Engineer: The target is cell division control protein 6 from Methanomicrobiales, or possibly one domain of it.

Target sequence: MISSGVLDLIVRKTEKAGDLRVGLDLLKRSVLRAEQEMRGSVLREDVILAYGDARLLHLKKALQGLSGEERAILLQVHQLAERGGGGLISGDLYGHLIEEEEIAYWIFMERLENLADPGLIDLRVRQAKGRTDVIVQRYSREEVEGICNRESGVLTA

Starting 84-residue minibinder: PTEEEIEARQTRLAEIAGELVYKLIKRKPIYGKQLIRLGRYEFKKLNKKQQKELKKLLKAFKKGEFTRENAEERNQVMKKVFFN

Here is the predicted structure of the unmutated complex.
């Protein structure tokens, strides 16, 4: 059993994360915790304790599921979006990528969809002709790079 | 725990998960898009009947419709999403 107030707390935490899967995982973890403590109800504290772990766990799992090509595109999204203040357009990103590697646009778009499906980016479809989908980050650059670059020794030796 | 007890628990959790998703979609349409994308991400794990039920549920979530008639299809999809 879960009260409307506790459910609303999960809603608010989900909105802070911007990721539906965080909300679903919060619910699952909160209920499991209540059951493990032999309670018939989920408490606000169950939700608070579950929140930090759920968000970062989903990010880590999503990053682990990426190919090297998909991971490289995600890092480029963060680098280019930072310079432009957000609102990166698919055609512009594609233009930067083909300077170094020959890749068909439909393959590039498939890789973008593979980033969007686990919630690492949001793709906002435009009706305009000519490769103008808007790419929006879902996690901070620090969160993504901290996980991706751990083995490469980023920043310290 | 019996299979009946497990099924009852999963059904209750799927109903609560459906309410959570409904509340989120009412706040921002982006969560409806995320639900659709989540269903597509799991698409190759679903048979043709389950894919049809997922499409029905995603339409109902987009419209905010939770009815007794679609409860079984909703629960099956939410069980897959929630317990996968």
């Amino acid at each position: 059993m879960i009260s409307s107030g506790v459910l609303d707390l999960i809603v608010r935490k989900t909105e802070k994360a911007g990721d539906l899967r965080v909300g679903l995982d919060l619910l699952k973890r909160s209920v499991l915790r209540a059951e493990q403590e032999m309670r018939g109800s989920v408490l606000r504290e169950d939700v608070i304790l579950a929140y930090g772990d759920a968000r970062l766990l989903h990010l880590k799992k999503a990053l682990q599921g990426l190919s090297g090509e998909e991971r490289a595109i995600l890092l480029q999204v963060h680098q280019l979006a930072e310079r432009g203040g957000g609102g990166l357009i698919s055609g512009d990103l594609y233009g930067h990528l083909i300077e170094e590697e020959e890749i068909a646009y439909w393959i590039f778009m498939e890789r973008l969809e593979n980033l969007a499906d686990p919630g690492l980016i949001d793709l906002r479809v435009r009706q305009a002709k000519g490769r103008t989908d808007v790419i929006v980050q879902r996690y901070s650059r620090e969160e993504v790079e901290g996980i991706c670059n751990r083995e490469s020794g980023v920043l310290t030796a | 725990p019996t299979e009946e007890e497990i099924e009852a628990r999963q059904t209750r959790l799927a109903e609560i998960a459906g309410e959570l998703v409904y509340k989120l979609i009412k706040r921002k349409p982006i969560y409806g898009k995320q639900l659709i994308r989540l269903g597509r991400y799991e698409f190759k794990k679903l048979n043709k009947k389950q894919q049809k039920e997922l499409k029905k549920l995603l339409k109902a979530f987009k419209k905010g419709e939770f009815t007794r008639e679609n409860a079984e299809e909703r629960n099956q999809v939410m069980k897959k999403v929630f317990f996968n």

Where does the binder sit?

Analyst: On a mostly helical surface, where hydrophobic target residues such as L7, V11, L20 and L24 lie among charged ones. All structures and outcomes here are model predictions, untested by experiment.

Engineer: Binder L20, in helix 1, packs against target L7, I10, V11, G23 and L24. How does L20→R change binding?

Analyst: It is predicted to erode binding severely, so the start remains the working design. Arginine forms a salt bridge with target D8 but retains only L7 of the old partners. Its charge probably suits this hydrophobic patch poorly.

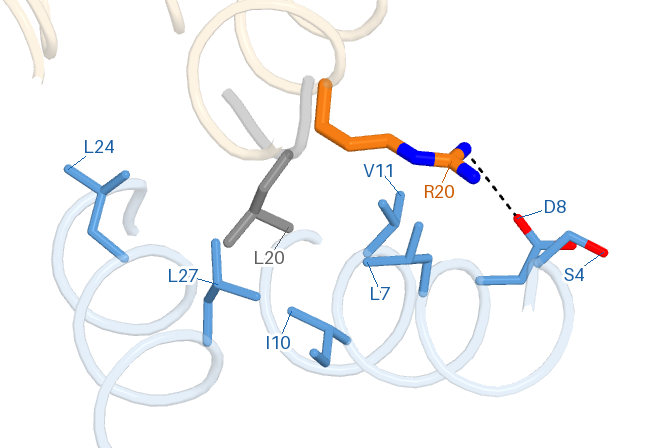
Binder L20→R, with the old side chain gray, the new one orange, and target residues including L7, D8 and V11 blue. In every panel, a dashed line is a polar contact in that particular model; the text counts only contacts that most of the models share.

Engineer: Binder L13, in helix 1, touches target V31. Does L13→I raise, lower or preserve binding?

Analyst: Preserves it, in the model. Isoleucine holds target V31 and adds L27, apparently doing much the same hydrophobic job. A mutant that only ties is not carried forward.

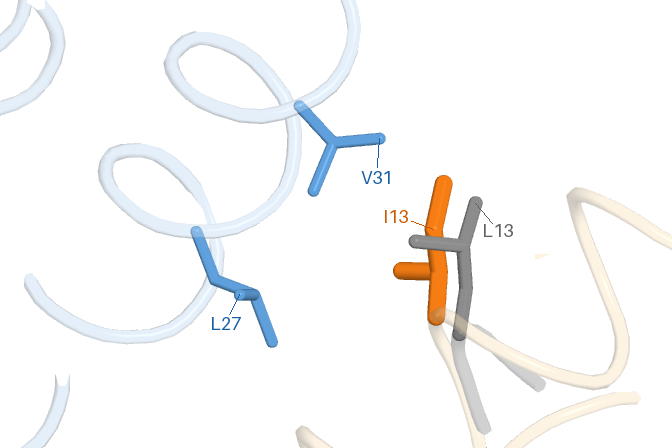
Binder L13→I beside target L27 and V31.

Engineer: Binder F83, in a loop, only grazes target K28. Would you keep F83→Y or drop it?

Analyst: Predicted binding doesn't shift, so F83 stays. Tyrosine finds no stable contact, which suggests its hydroxyl has little to offer here.

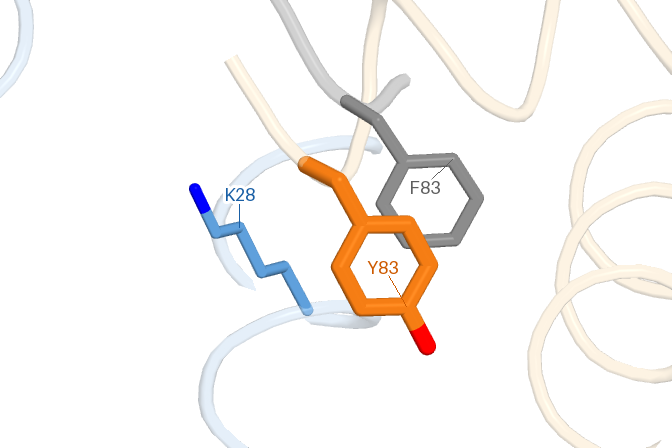
Binder F83→Y near target K28.

Engineer: Binder R27, in helix 1, lies against target V11 and forms a salt bridge with E15. Is R27→K stronger than the working design?

Analyst: No, it is predicted to be equivalent. Lysine touches both residues but loses the bridge. A new one between binder R37 and target D117 may compensate.

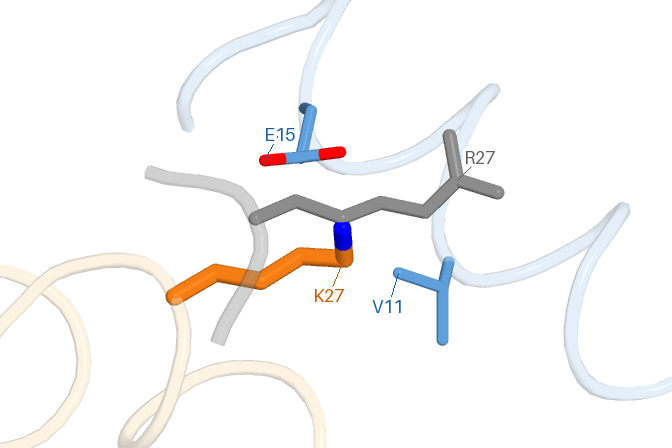
Binder R27→K with target V11 and E15.

Engineer: Back to binder L13 and its contact with target V31. Can I order L13→Y without losing binding?

Analyst: Yes, binding is expected to hold steady. Tyrosine meets target V31 and K28 and hydrogen-bonds to the K28 backbone. The position seems tolerant of different hydrophobic shapes.

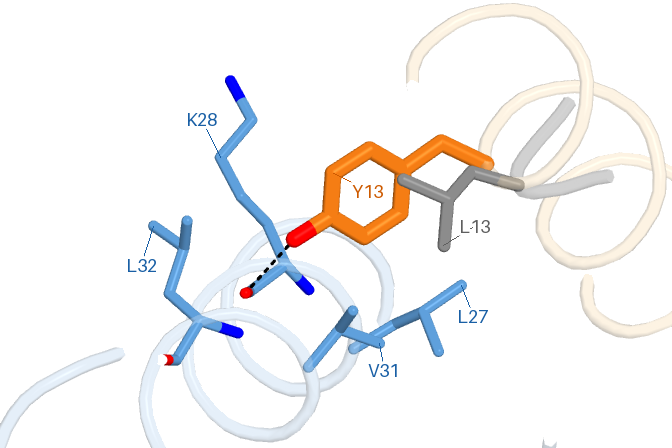
Binder L13→Y among target L27, K28, V31 and L32.

Engineer: Binder R37, in helix 2, touches target A116, pairs with D122 and hydrogen-bonds to the L123 backbone. What does R37→H do?

Analyst: It leaves predicted binding as is. Histidine makes no lasting target contact, so the arginine's interactions appear dispensable in this design.

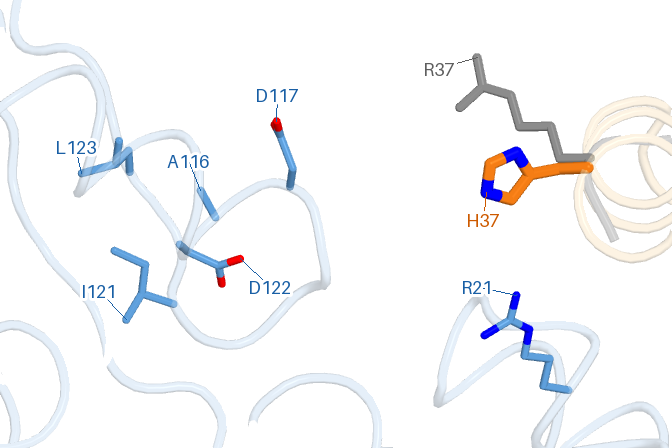
Binder R37→H with target residues including A116, D117, D122 and L123.

Engineer: Consider K33→D, in binder helix 2, where the lysine has no stable target contact. Does binding rise, fall or hold?

Analyst: It is predicted to rise, and this mutant becomes the working design. Aspartate makes no stable contact either, but binder R37 gains salt bridges to target E113 and D117. Reversing a charge one helical turn away may reposition that arginine.

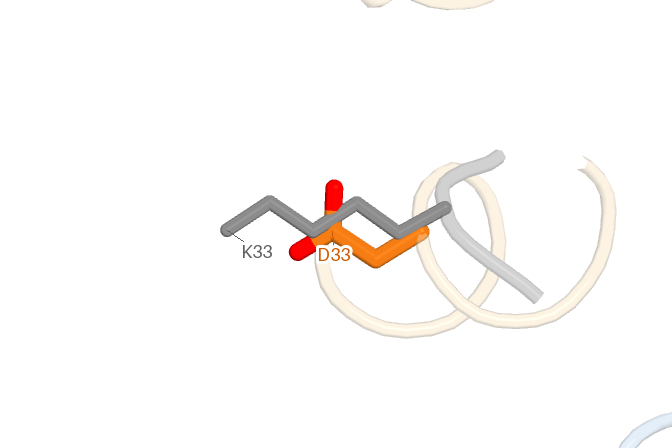
Binder K33→D, with no target residue close enough to draw.

Engineer: Binder K23, in helix 1, rests on target L7 and V11 and pairs with D8. Keep K23→R or drop it?

Analyst: Either way, modelled binding is about the same, so K23 stays. Arginine preserves those contacts and adds hydrogen bonds to target S4. Both long, positive side chains seem adequate.

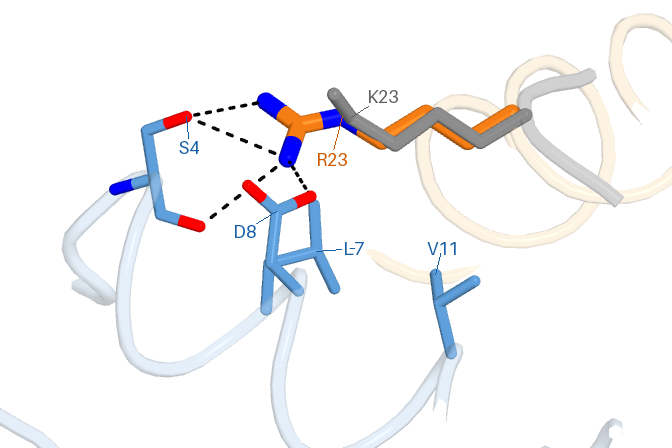
Binder K23→R beside target S4, L7, D8 and V11.

Engineer: Binder Q34, in helix 2, hydrogen-bonds to the backbone of target G18 and L20 and packs against L20 and R138. Is Q34→M a stronger binder?

Analyst: No, the prediction is a tie. Methionine gives up the hydrogen bonds but still reaches target L20, so hydrophobic packing may substitute for them.

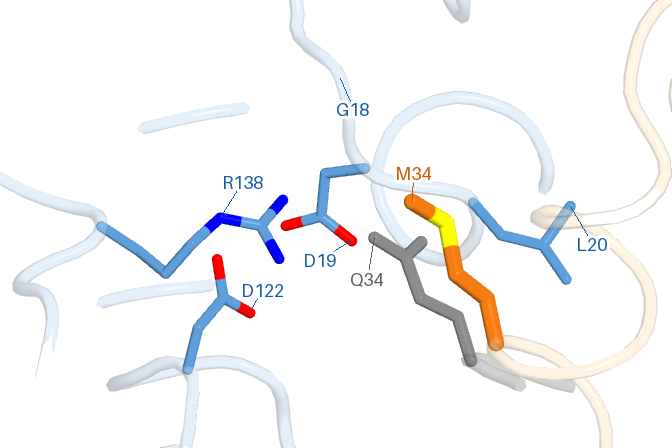
Binder Q34→M with target G18, D19, L20, D122 and R138.

Engineer: Binder Y31, in helix 2, leans on target E15 and L20. Can I order Y31→M without worrying about binding?

Analyst: Yes, predicted binding holds, though Y31 stays. Methionine trades target E15 for T14, G18 and D19 while retaining L20, probably an even exchange.

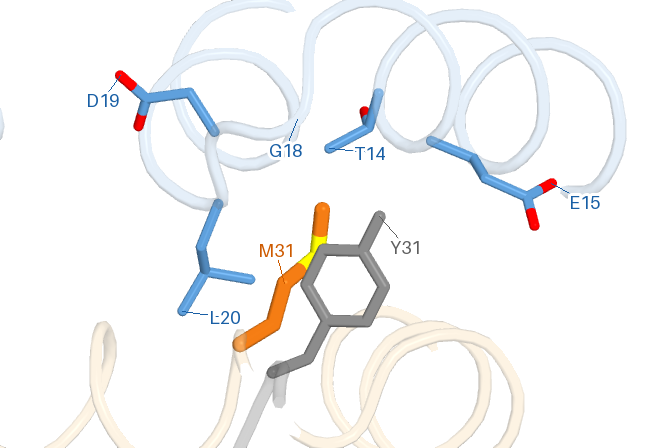
Binder Y31→M near target T14, E15, G18, D19 and L20.

Engineer: Binder L35, in helix 2, also contacts target L20. How does L35→Q affect binding?

Analyst: It sharply erodes predicted binding. Glutamine has no settled target contact, the binder shifts, and binder Q34 loses its hydrogen bond to the target L20 backbone. A polar amide is likely a poor partner for that leucine.

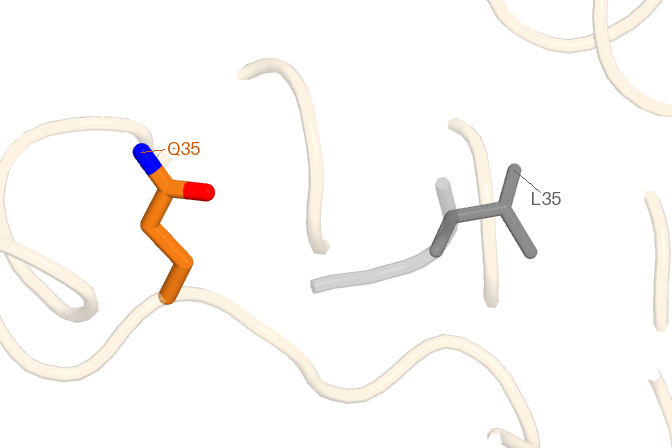
Binder L35→Q, with the old binder laid onto the new pose and no target residue near enough to draw.

Engineer: Binder R37 now pairs with target E113 and D117 and touches A116. Does R37→K raise, lower or preserve binding?

Analyst: Lowers it greatly, in the model. Lysine holds no target residue steadily, and the binder docks differently. Positive charge alone seems insufficient, perhaps because arginine's broad tip can engage both acidic residues.

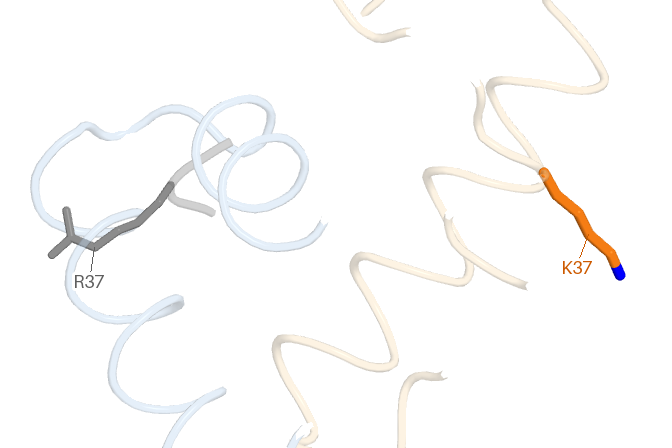
Binder R37→K, with the old binder laid onto the new pose and no target residue within drawing range.

Engineer: And R37→F, replacing the same contacts with target E113, A116 and D117? Keep it or drop it?

Analyst: Drop it; predicted binding suffers badly. The binder cannot be placed reliably, so its contacts are uncertain, though phenylalanine cannot form salt bridges. Histidine is tolerated alongside binder K33, so the reliance on arginine may come with D33.

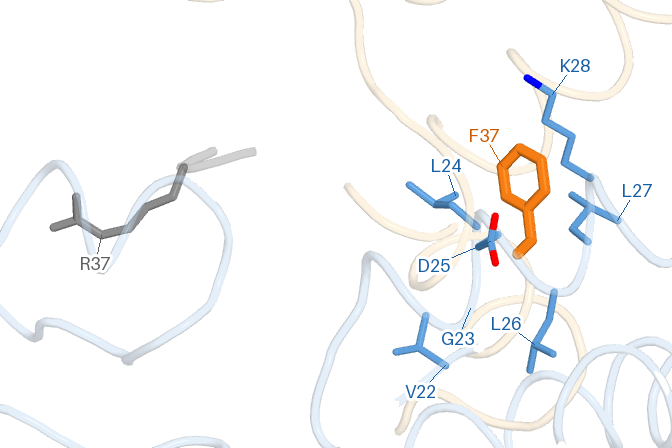
The R37→F mutant laid onto the earlier design's pose, with target V22 through K28.

Engineer: Return to binder Q34, which contacts target G18, L20 and R138. Is Q34→N stronger than the working design?

Analyst: No, it is predicted to be weaker. Asparagine has the same amide on a chain one carbon shorter and makes no consistent contact. Since methionine is tolerated, reach probably matters more than the amide.

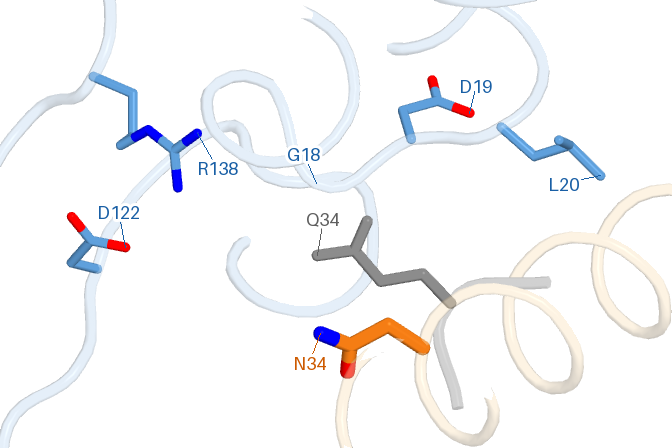
Binder Q34→N with target G18, D19, L20, D122 and R138.

Engineer: Binder L24, in helix 1, sits against target V11 and T14. Can I order L24→F without losing binding?

Analyst: No, binding is expected to drop. Phenylalanine adds target E15 and L20, but binder L20 loses target L7 and V11, and binder E19 loses target L7. The larger ring may pry neighboring packing apart.

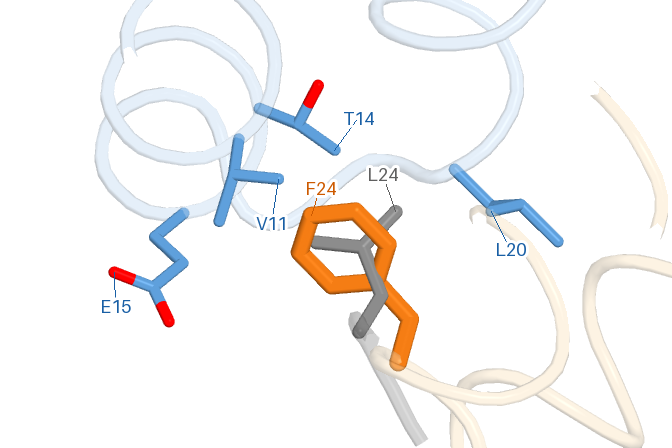
Binder L24→F among target V11, T14, E15 and L20.

Engineer: Binder N75, in helix 4, has no persistent target contact. How does N75→L change binding?

Analyst: It boosts predicted binding and joins the working design. Leucine has no such contact either, but target K28 exchanges its contact with binder F83 for packing with binder L13 and a hydrogen bond to the binder N84 backbone. Leucine may stabilize the helix, though the contacts don't establish the cause.

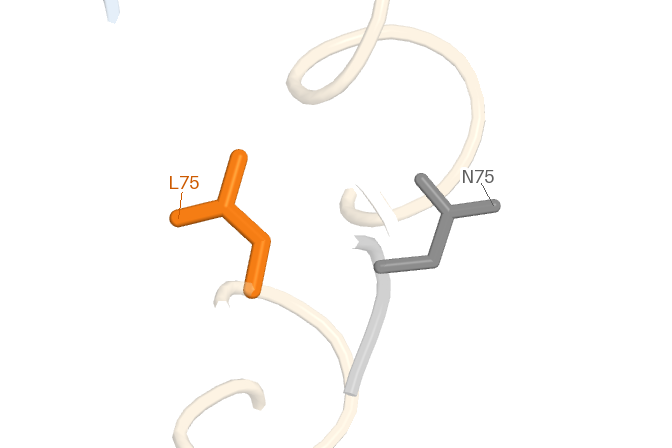
Binder N75→L, with the old binder laid onto the new pose and no target residue close enough to show.

Engineer: Which design is best overall?

Analyst: The one carrying the mutations K33→D and N75→L, which is predicted to bind far better than the start and has a confidently modelled interface.

Final sequence: PTEEEIEARQTRLAEIAGELVYKLIKRKPIYGDQLIRLGRYEFKKLNKKQQKELKKLLKAFKKGEFTRENAEERLQVMKKVFFN

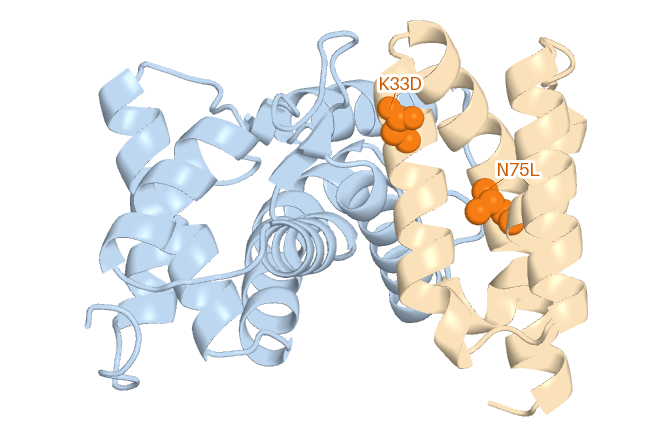
The final complex, with the target pale blue, the binder pale orange, and binder D33 and L75 as orange spheres.

Engineer: What does this target want from a binder?

Analyst: The predictions favor a hydrophobic center of leucines, with binder L20 and L24 on the target patch around V11, and binder L35 against target L20. Binder position 34 needs the reach of glutamine or methionine. With binder D33 present, arginine is favored at 37, facing the acidic target region around D117. Binder D33 and L75 appear to help indirectly.

Around that center, binder R9, K23 and R27 pair with target E35, D8 and E15 respectively. Lysine or arginine serves at binder positions 23 and 27, while 13 and 31 accept the other hydrophobic side chains tried, with no predicted gain from extra contacts.

In the binder, the predictions argue against a charge at 20, a polar amide at 35, a bulky ring at 24, a shorter side chain at 34, and lysine or phenylalanine at 37 alongside D33.